Nanobody mutations against an actinomycete 3-hydroxyacyl-[acyl-carrier-protein] dehydratase, step by step

The residue that stands out at this site is an arginine: a positive charge on a loop, surrounded mostly by leucines, alanines and valines. The target is 3-hydroxyacyl-[acyl-carrier-protein] dehydratase from Actinomycetes, and the binder is a nanobody (VHH).

Target sequence: MRLEHAALRALLPHRYPMLLLDRVEDVTPGESLTGVKAVSGCEPCYRGIAEGQPADRYAYPASLLIESFGQGAAVLWLLSRRAGTAGLPMFTAARDVALLRPVHPGDVIRHRVRLEQVVDGAAFASGSSWVGERRVAEFDSMMAVVRAVDAIVEPRDEREEPR
Starting nanobody: QVQLVESGGGLVQVGGSLRLSCVVSGSVSIAGIIGWYRQAPGKRREMVADIVLDDYINYAGSVKGRFTISRDNAKKTSYLQMNNVKPEDTGVYYCRLINGGEYWGQGTQVTVSS

Folding the sequences together gives this model.
Amino acid sequence: MRLEHAALRALLPHRYPMLLLDRVEDVTPGESLTGVKAVSGCEPCYRGIAEGQPADRYAYPASLLIESFGQGAAVLWLLSRRAGTAGLPMFTAARDVALLRPVHPGDVIRHRVRLEQVVDGAAFASGSSWVGERRVAEFDSMMAVVRAVDAIVEPRDEREEPR
Amino acid sequence: QVQLVESGGGLVQVGGSLRLSCVVSGSVSIAGIIGWYRQAPGKRREMVADIVLDDYINYAGSVKGRFTISRDNAKKTSYLQMNNVKPEDTGVYYCRLINGGEYWGQGTQVTVSS
């Protein structure tokens, strides 16, 4: 299963500048997927960088790499259809993240995401991020909790009494 | 404002059939994930069936072969055809839409009697 960007906008609530996945590939529901993020020189994170900076100043921020991986995990959890409760998954904690190599403008990140464990109200994902054949990050455990999105979820509660 | 309204619930005899409808109103399409969940008294809400994106259809094992989910994108409506119903199918049936957010209907009661 392959999800183009339009499908990601349907599945995820994130929007510019924090929708950090371009597409998803190789989905095995309940098990794994590959999330794709192309990094350009026009990323919002590069706004306002002073002139004359060395190449390593343009490394893609680790926090955004981690968030991008977490969005892949959120998609995987949604497609796994494990919860009947209200809310969308939000990955909120990362443990044992290894940042092995920098990512630069022009690189295409591929997050290989695996769903490890789902318990009531929480899920754990692991995996690794790659640019070509080079591993750039490893994720031992990322925890998500389900969070209600009341502003987007408009449940039909009790009506107010008619005037 | 987006609303999901289920209808078609009611009393049905064991082995009978019932068709549920979920009409989605407001400025959202039913692209993404449209599905049906149910909750029996004292139990957790569980997935019954859904349609993911174009036409990836999933069923809970307990209803596979007996229930059929469908949708009409032009009418922004999802249907759940329930055939050969069992007492275990009794509960409140909820429509769920995921499209840039999550939306739930208020539910419709299905009661299977012998």

That arginine is the target's Arg81. In the starting model, the binder's Asp50 (CDR2) formed a salt bridge with it, while CDR3 lay along the target's Ala10, Leu11 and the Ala86 to Leu88 stretch. Binder numbering is sequential, not an antibody scheme. The structures here are computed, and so is every effect: each comes from a structure prediction model's interface score, with no experiment behind it.

1. Step 1 made Y56H + N99K in the starting design, the first parent sequence. The binder's Tyr56 (CDR2) lay against the target's Met1, and Asn99 (CDR3) against Ala10. Once Y56H + N99K was made, the binder was predicted to grip the target far more loosely than the parent sequence did, so neither mutation was kept. The model settled on no reliable placement for either new side chain. One possible reason is that Lys99 put a charge beside a small nonpolar alanine, but the pair can't be separated.

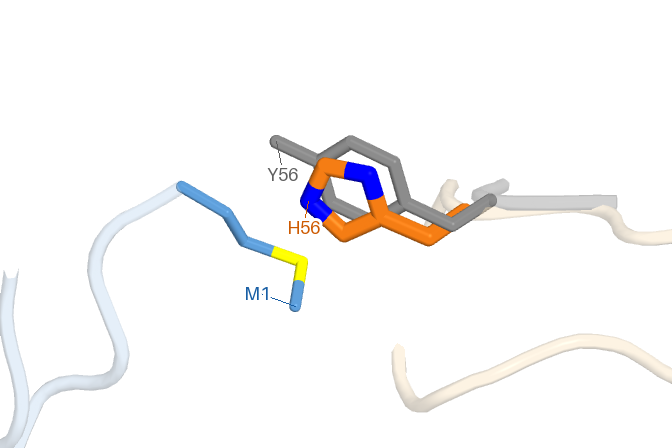
Close-up of Y56H, with the old side chain in gray, the new one in orange and the target's Met1 in blue. Throughout, dashed lines are the polar contacts of just the one model drawn; the text counts only contacts that most of the models share.

2. Step 2 made N58R. Asn58, in CDR2, had no lasting contact with the target. What N58R produced, where the target was concerned, was predicted binding about equal to the parent's, and the parent sequence stayed. The Arg58 side chain hydrogen-bonded to the backbone of the target's Ser80, but the pose shifted and the binder's Arg45 lost its contact with Gly84. The gain and the loss may simply have offset each other.

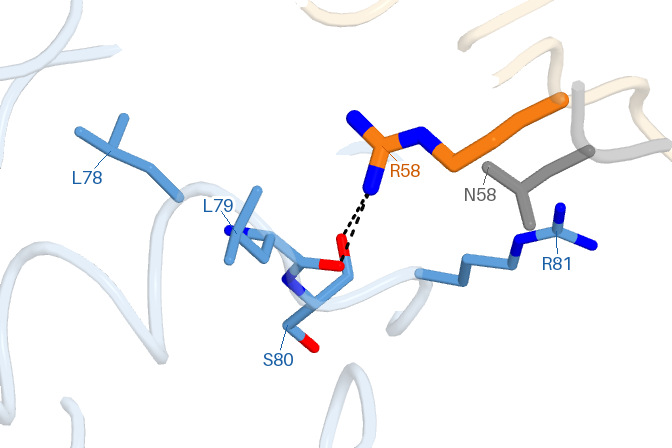
Close-up of N58R with the target's Leu78, Leu79, Ser80 and Arg81.

3. Step 3 made I98M + Y103H, both in CDR3. Ile98 sat against the target's Leu11 and Leu88, and Tyr103 against Ile152 and Val153. Binding to the target was what was examined for the I98M + Y103H variant, and the predicted result was a large loss relative to the parent sequence, which was retained. Neither new side chain could be placed with confidence. Histidine is more polar than tyrosine and may suit two aliphatic neighbors less well, though Met98 could equally be to blame.

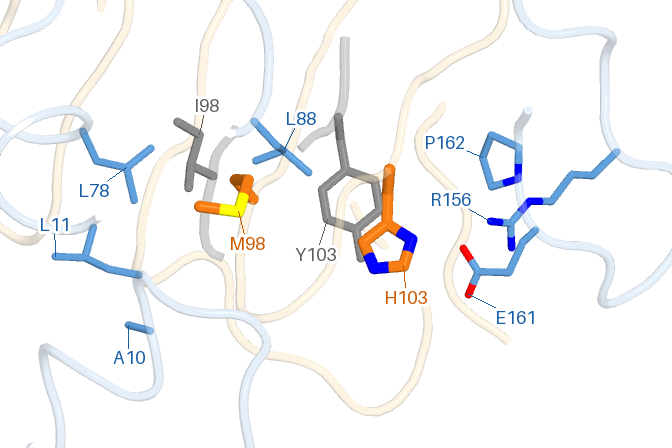
Close-up of I98M + Y103H with target residues including Ala10, Leu11, Leu78 and Leu88.

4. Step 4 made N58A + G100R. Asn58 still had no steady partner, while Gly100 (CDR3) shared a backbone-to-backbone hydrogen bond with the target's Ala10. Relative to the parent sequence, N58A + G100R was predicted to weaken the association with the target severely, and it was dropped. No trustworthy contacts came out of the model for either residue. Since Asn58 had little to lose, the likelier suspect is Arg100, a long charged side chain where there had been none.

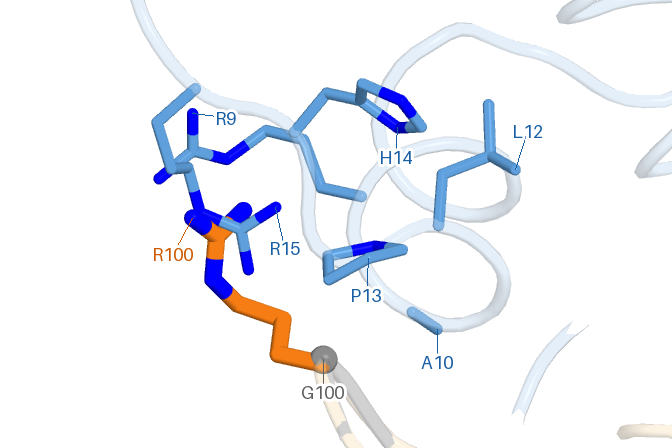
Close-up of G100R, laid onto the earlier design's pose, with target residues including Ala10, Leu12 and Pro13.

5. Step 5 made L53F + Y56F, both in CDR2. Leu53 rested on the target's Leu3 and Ala7, and Tyr56 on Met1. Once L53F + Y56F was made, the binder was predicted to grip the target more loosely than the parent sequence did, so the parent stood. Phe53 actually reached more of the target, adding Ala10 and Leu11 to Leu3 and Ala7, and Phe56 stayed on Met1, but the pose shifted. The contacts don't explain the loss.

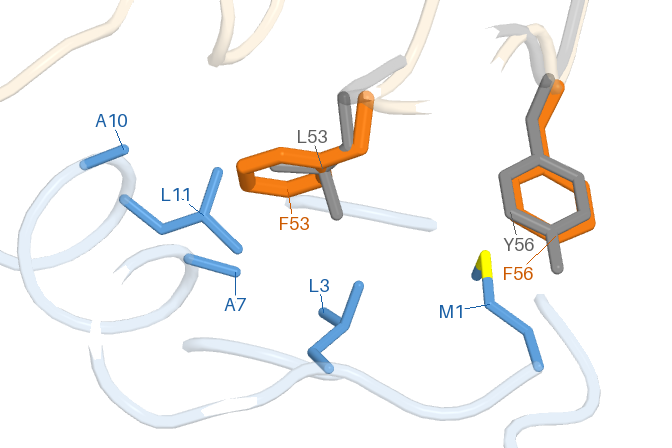
Close-up of L53F + Y56F with the target's Met1, Leu3, Ala7, Ala10 and Leu11.

6. Step 6 made Y56F + G101R. Tyr56 contacted Met1, and Gly101 (CDR3) only brushed the target's Leu88 and Val153. What Y56F + G101R produced, where the target was concerned, was weaker predicted binding, and neither mutation was carried forward. Neither residue had a dependable position in the model. A bulky, charged arginine probably fits poorly beside two hydrophobic residues, though the part played by Phe56 is unresolved.

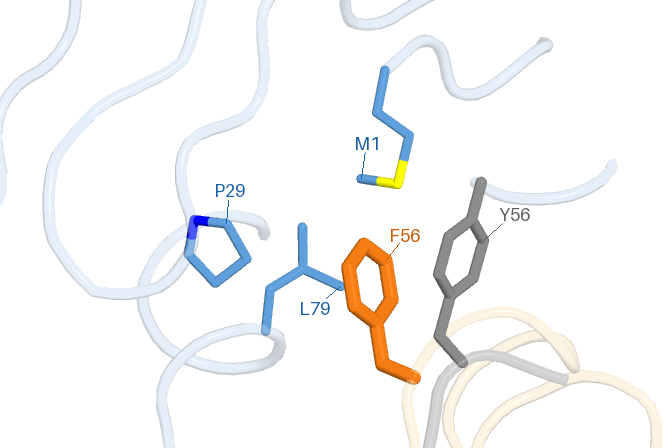
Close-up of Y56F with the target's Met1, Pro29 and Leu79.

7. Step 7 made E102I. Glu102, in CDR3, lay along the target's Ala86, Gly87 and Leu88, and its side chain hydrogen-bonded to the backbone of Gly87. Binding to the target was what was examined for the E102I variant, and the predicted result was approximate parity with the parent sequence, which stayed in place. Ile102 touched Leu78 and Ala86 and bonded to Gly87 backbone to backbone. In the shifted pose, Tyr37, Gly100 and Trp104 gained hydrogen bonds to the target, while Arg44 lost its salt bridge with Asp120 and both Tyr37 and Arg45 left Gly84. New contacts may have paid for the lost ones.

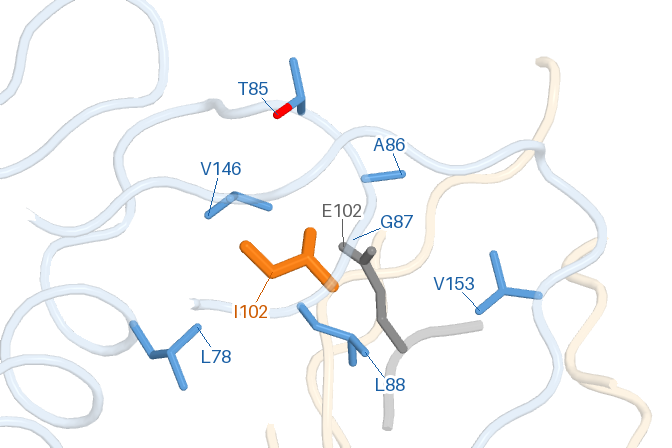
Close-up of E102I with target residues including Leu78, Ala86, Gly87 and Leu88.

8. Step 8 made I98L. Ile98 sat against the target's Leu11 and Leu88. Relative to the parent sequence, I98L was predicted to weaken the association with the target, and isoleucine was kept. The model gave no firm position for Leu98. The two side chains are equally large and equally greasy, so the difference presumably lies in where they branch.

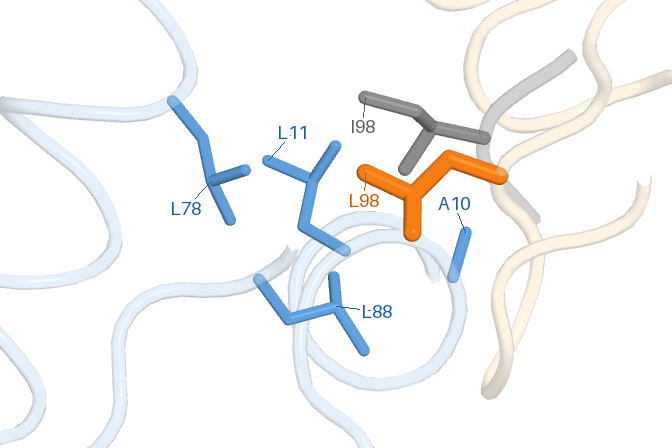
Close-up of I98L with the target's Ala10, Leu11, Leu78 and Leu88.

9. Step 9 made G100M + E102L. Gly100 held its backbone hydrogen bond with Ala10, and Glu102 held its contacts with Ala86, Gly87 and Leu88. Once G100M + E102L was made, the binder was predicted to grip the target far more loosely than the parent sequence did, and both were discarded. Neither side chain was placed reliably. Because E102I had been tolerated, losing the acid may not be the whole story, and the bulk of Met100 is a reasonable suspect.

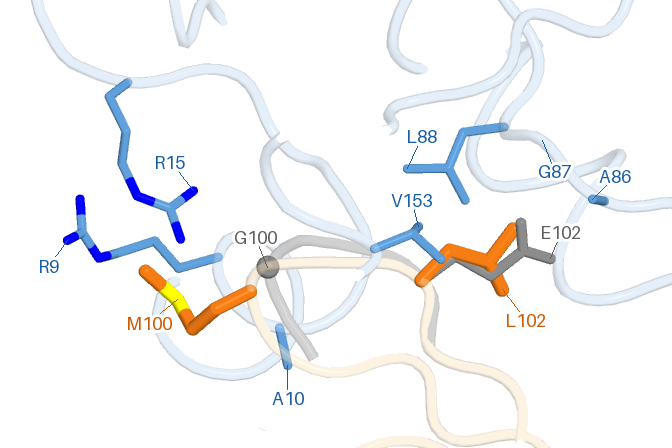
Close-up of G100M + E102L, laid onto the earlier design's pose, with target residues including Ala10, Ala86, Gly87 and Leu88.

10. Step 10 made Y56R, on its own. Tyr56 was the residue lying on the target's Met1. What Y56R produced, where the target was concerned, was weaker predicted binding, so Tyr56 remained. Arg56 had no well-defined contacts. The likely reason is that a charged side chain suits the nonpolar Met1 less well than an aromatic ring does.

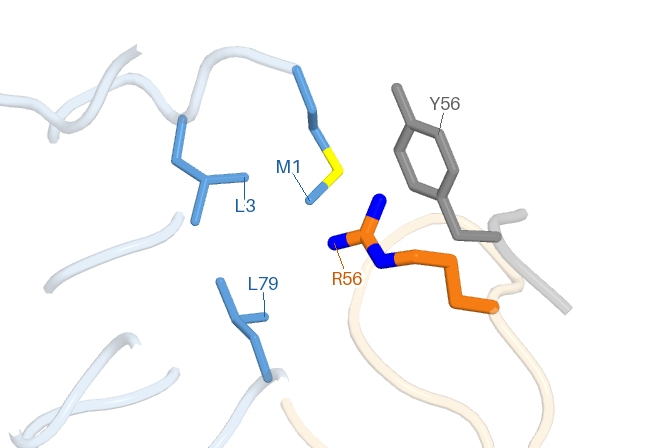
Close-up of Y56R with the target's Met1, Leu3 and Leu79.

11. Step 11 made Y56R + G100T. The contacts at stake were Tyr56 on Met1 and the backbone bond from Gly100 to Ala10. Binding to the target was what was examined for the Y56R + G100T variant, and the predicted result was a large loss relative to the parent sequence, which was unchanged. The model was unsure of both residues. Y56R alone had cost less, so Thr100 probably added to the damage, perhaps because even a modest side chain was awkward there.

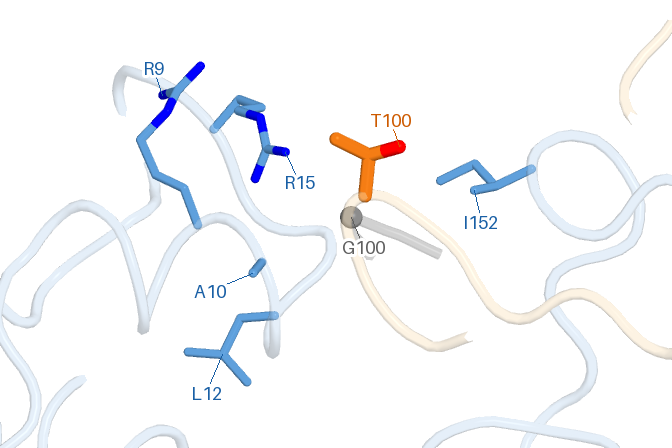
Close-up of G100T, laid onto the earlier design's pose, with target residues including Ala10, Leu12 and Ile152.

12. Step 12 made N58S + R96K. Asn58 had no steady contact, and Arg96 (CDR3) came only loosely near the target's Thr85 and Gly87. Relative to the parent sequence, N58S + R96K was predicted to weaken the association with the target severely, and it was not adopted. No new contacts could be read with confidence. Lysine keeps the positive charge but has fewer hydrogen-bonding groups than arginine, which may matter, although Ser58 isn't ruled out.

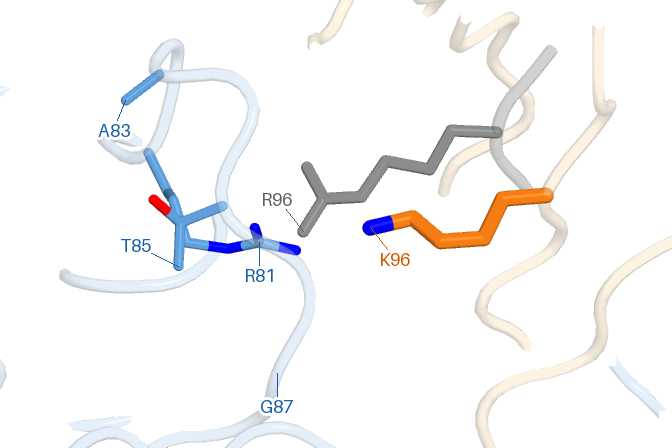
Close-up of R96K with the target's Arg81, Ala83, Thr85 and Gly87.

13. Step 13 made N58R + G101R. Asn58 lacked a steady partner, and Gly101 just grazed Leu88 and Val153. Once N58R + G101R was made, the binder was predicted to grip the target far more loosely than the parent sequence did, so both reverted. Neither arginine settled into a reliable pose. N58R alone had been roughly neutral, so the bulk and charge of Arg101 probably did most of the harm, unless the two clash in combination.

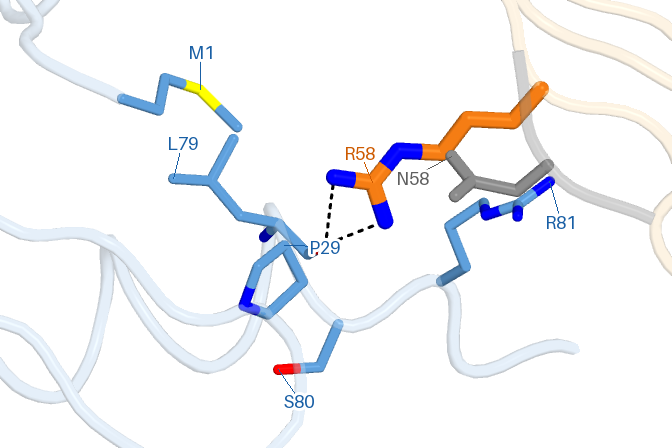
Close-up of N58R with target residues including Met1, Leu79, Ser80 and Arg81.

14. Step 14 made E102D. Glu102 touched the target's Ala86, Gly87 and Leu88, with its side chain hydrogen-bonded to the Gly87 backbone. What E102D produced, where the target was concerned, was tighter predicted binding, and Asp102 became part of the parent sequence. Its side chain kept the hydrogen bond to the Gly87 backbone and the contact with Leu88. The pose shifted: Arg96 gained a side-chain hydrogen bond to the backbone of Thr85, while Ile98 left Leu11 and Asn99 left Ala10. The shorter acid probably keeps the useful charge while letting the loop sit differently.

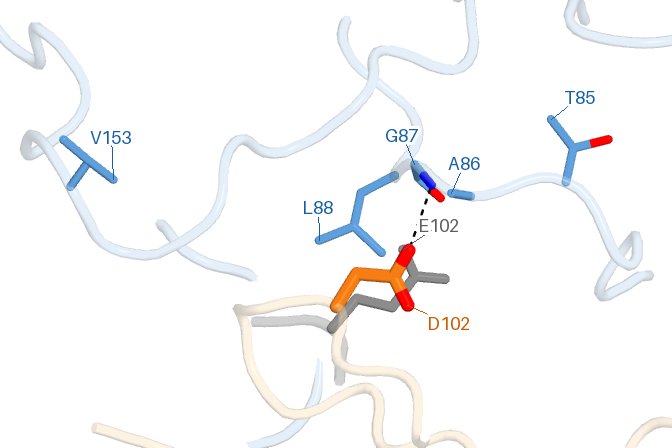
Close-up of E102D with the target's Thr85, Ala86, Gly87, Leu88 and Val153.

15. Step 15 made G100A + Y103H on top of Asp102. In this new parent, Gly100 only skimmed the target's Ala10 to Pro13 stretch and Leu88, and Tyr103 no longer had a steady contact. Binding to the target was what was examined for the G100A + Y103H variant, and the predicted result was a gain over the parent sequence, so both mutations were carried forward. Ala100 made backbone hydrogen bonds with Ala10 and Leu11 and rested on Pro13; His103 touched nothing steadily. Elsewhere, Tyr37 moved from Gly84 to Ala83, Gln39 bonded to the Ala151 backbone and Arg44 met Ile152, while Arg96 and Asp102 lost side-chain bonds to the Gly87 backbone. Alanine's small methyl probably suits the spot, but the pair was never split.

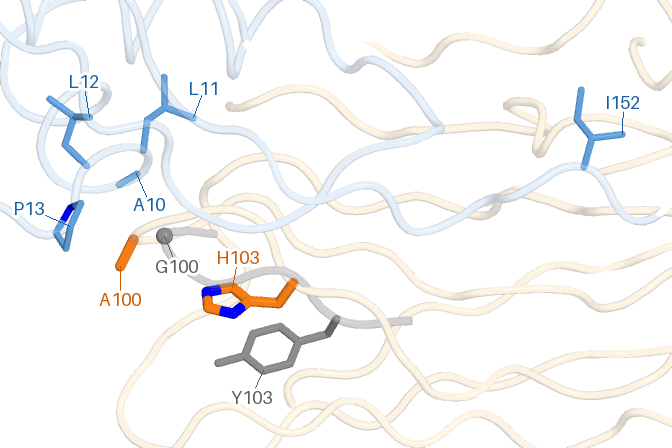
Close-up of G100A + Y103H with the target's Ala10, Leu11, Leu12, Pro13 and Ile152.

The best design overall was the product of step 15, carrying E102D + G100A + Y103H. It was predicted to bind far better than the starting design, with moderate confidence in its modelled interface.

Final nanobody: QVQLVESGGGLVQVGGSLRLSCVVSGSVSIAGIIGWYRQAPGKRREMVADIVLDDYINYAGSVKGRFTISRDNAKKTSYLQMNNVKPEDTGVYYCRLINAGDHWGQGTQVTVSS

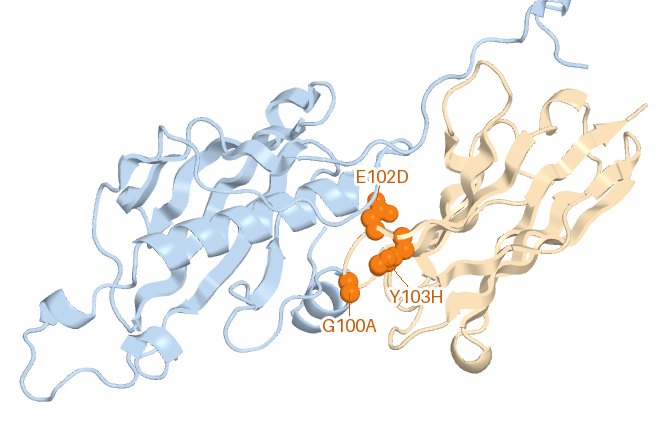
The whole final complex, with the target in pale blue, the binder in pale orange and the side chains that differ from the start as orange spheres.

What does this target want from a binder? The predictions favor an acid at 50 to pair with the target's Arg81, though that position was never varied. At 102 they favor a short acid: aspartate beat glutamate, isoleucine only matched glutamate, and leucine appeared only in a losing pair. Position 100 seems to want something very small, since alanine came with a gain while arginine, methionine and threonine came with large losses, always alongside another mutation. Keep isoleucine at 98, where even leucine cost binding, and tyrosine at 56, where arginine alone did too. Arg96 is worth keeping, as its side chain bonds to the Arg81 and Arg82 backbone in the final model, though lysine was tried only in a pair. Avoid arginine at 101, which sat in two losing pairs. Position 58 tolerated arginine but gained nothing from it, and histidine at 103 appeared in both a losing and a winning pair, so its own effect remains open.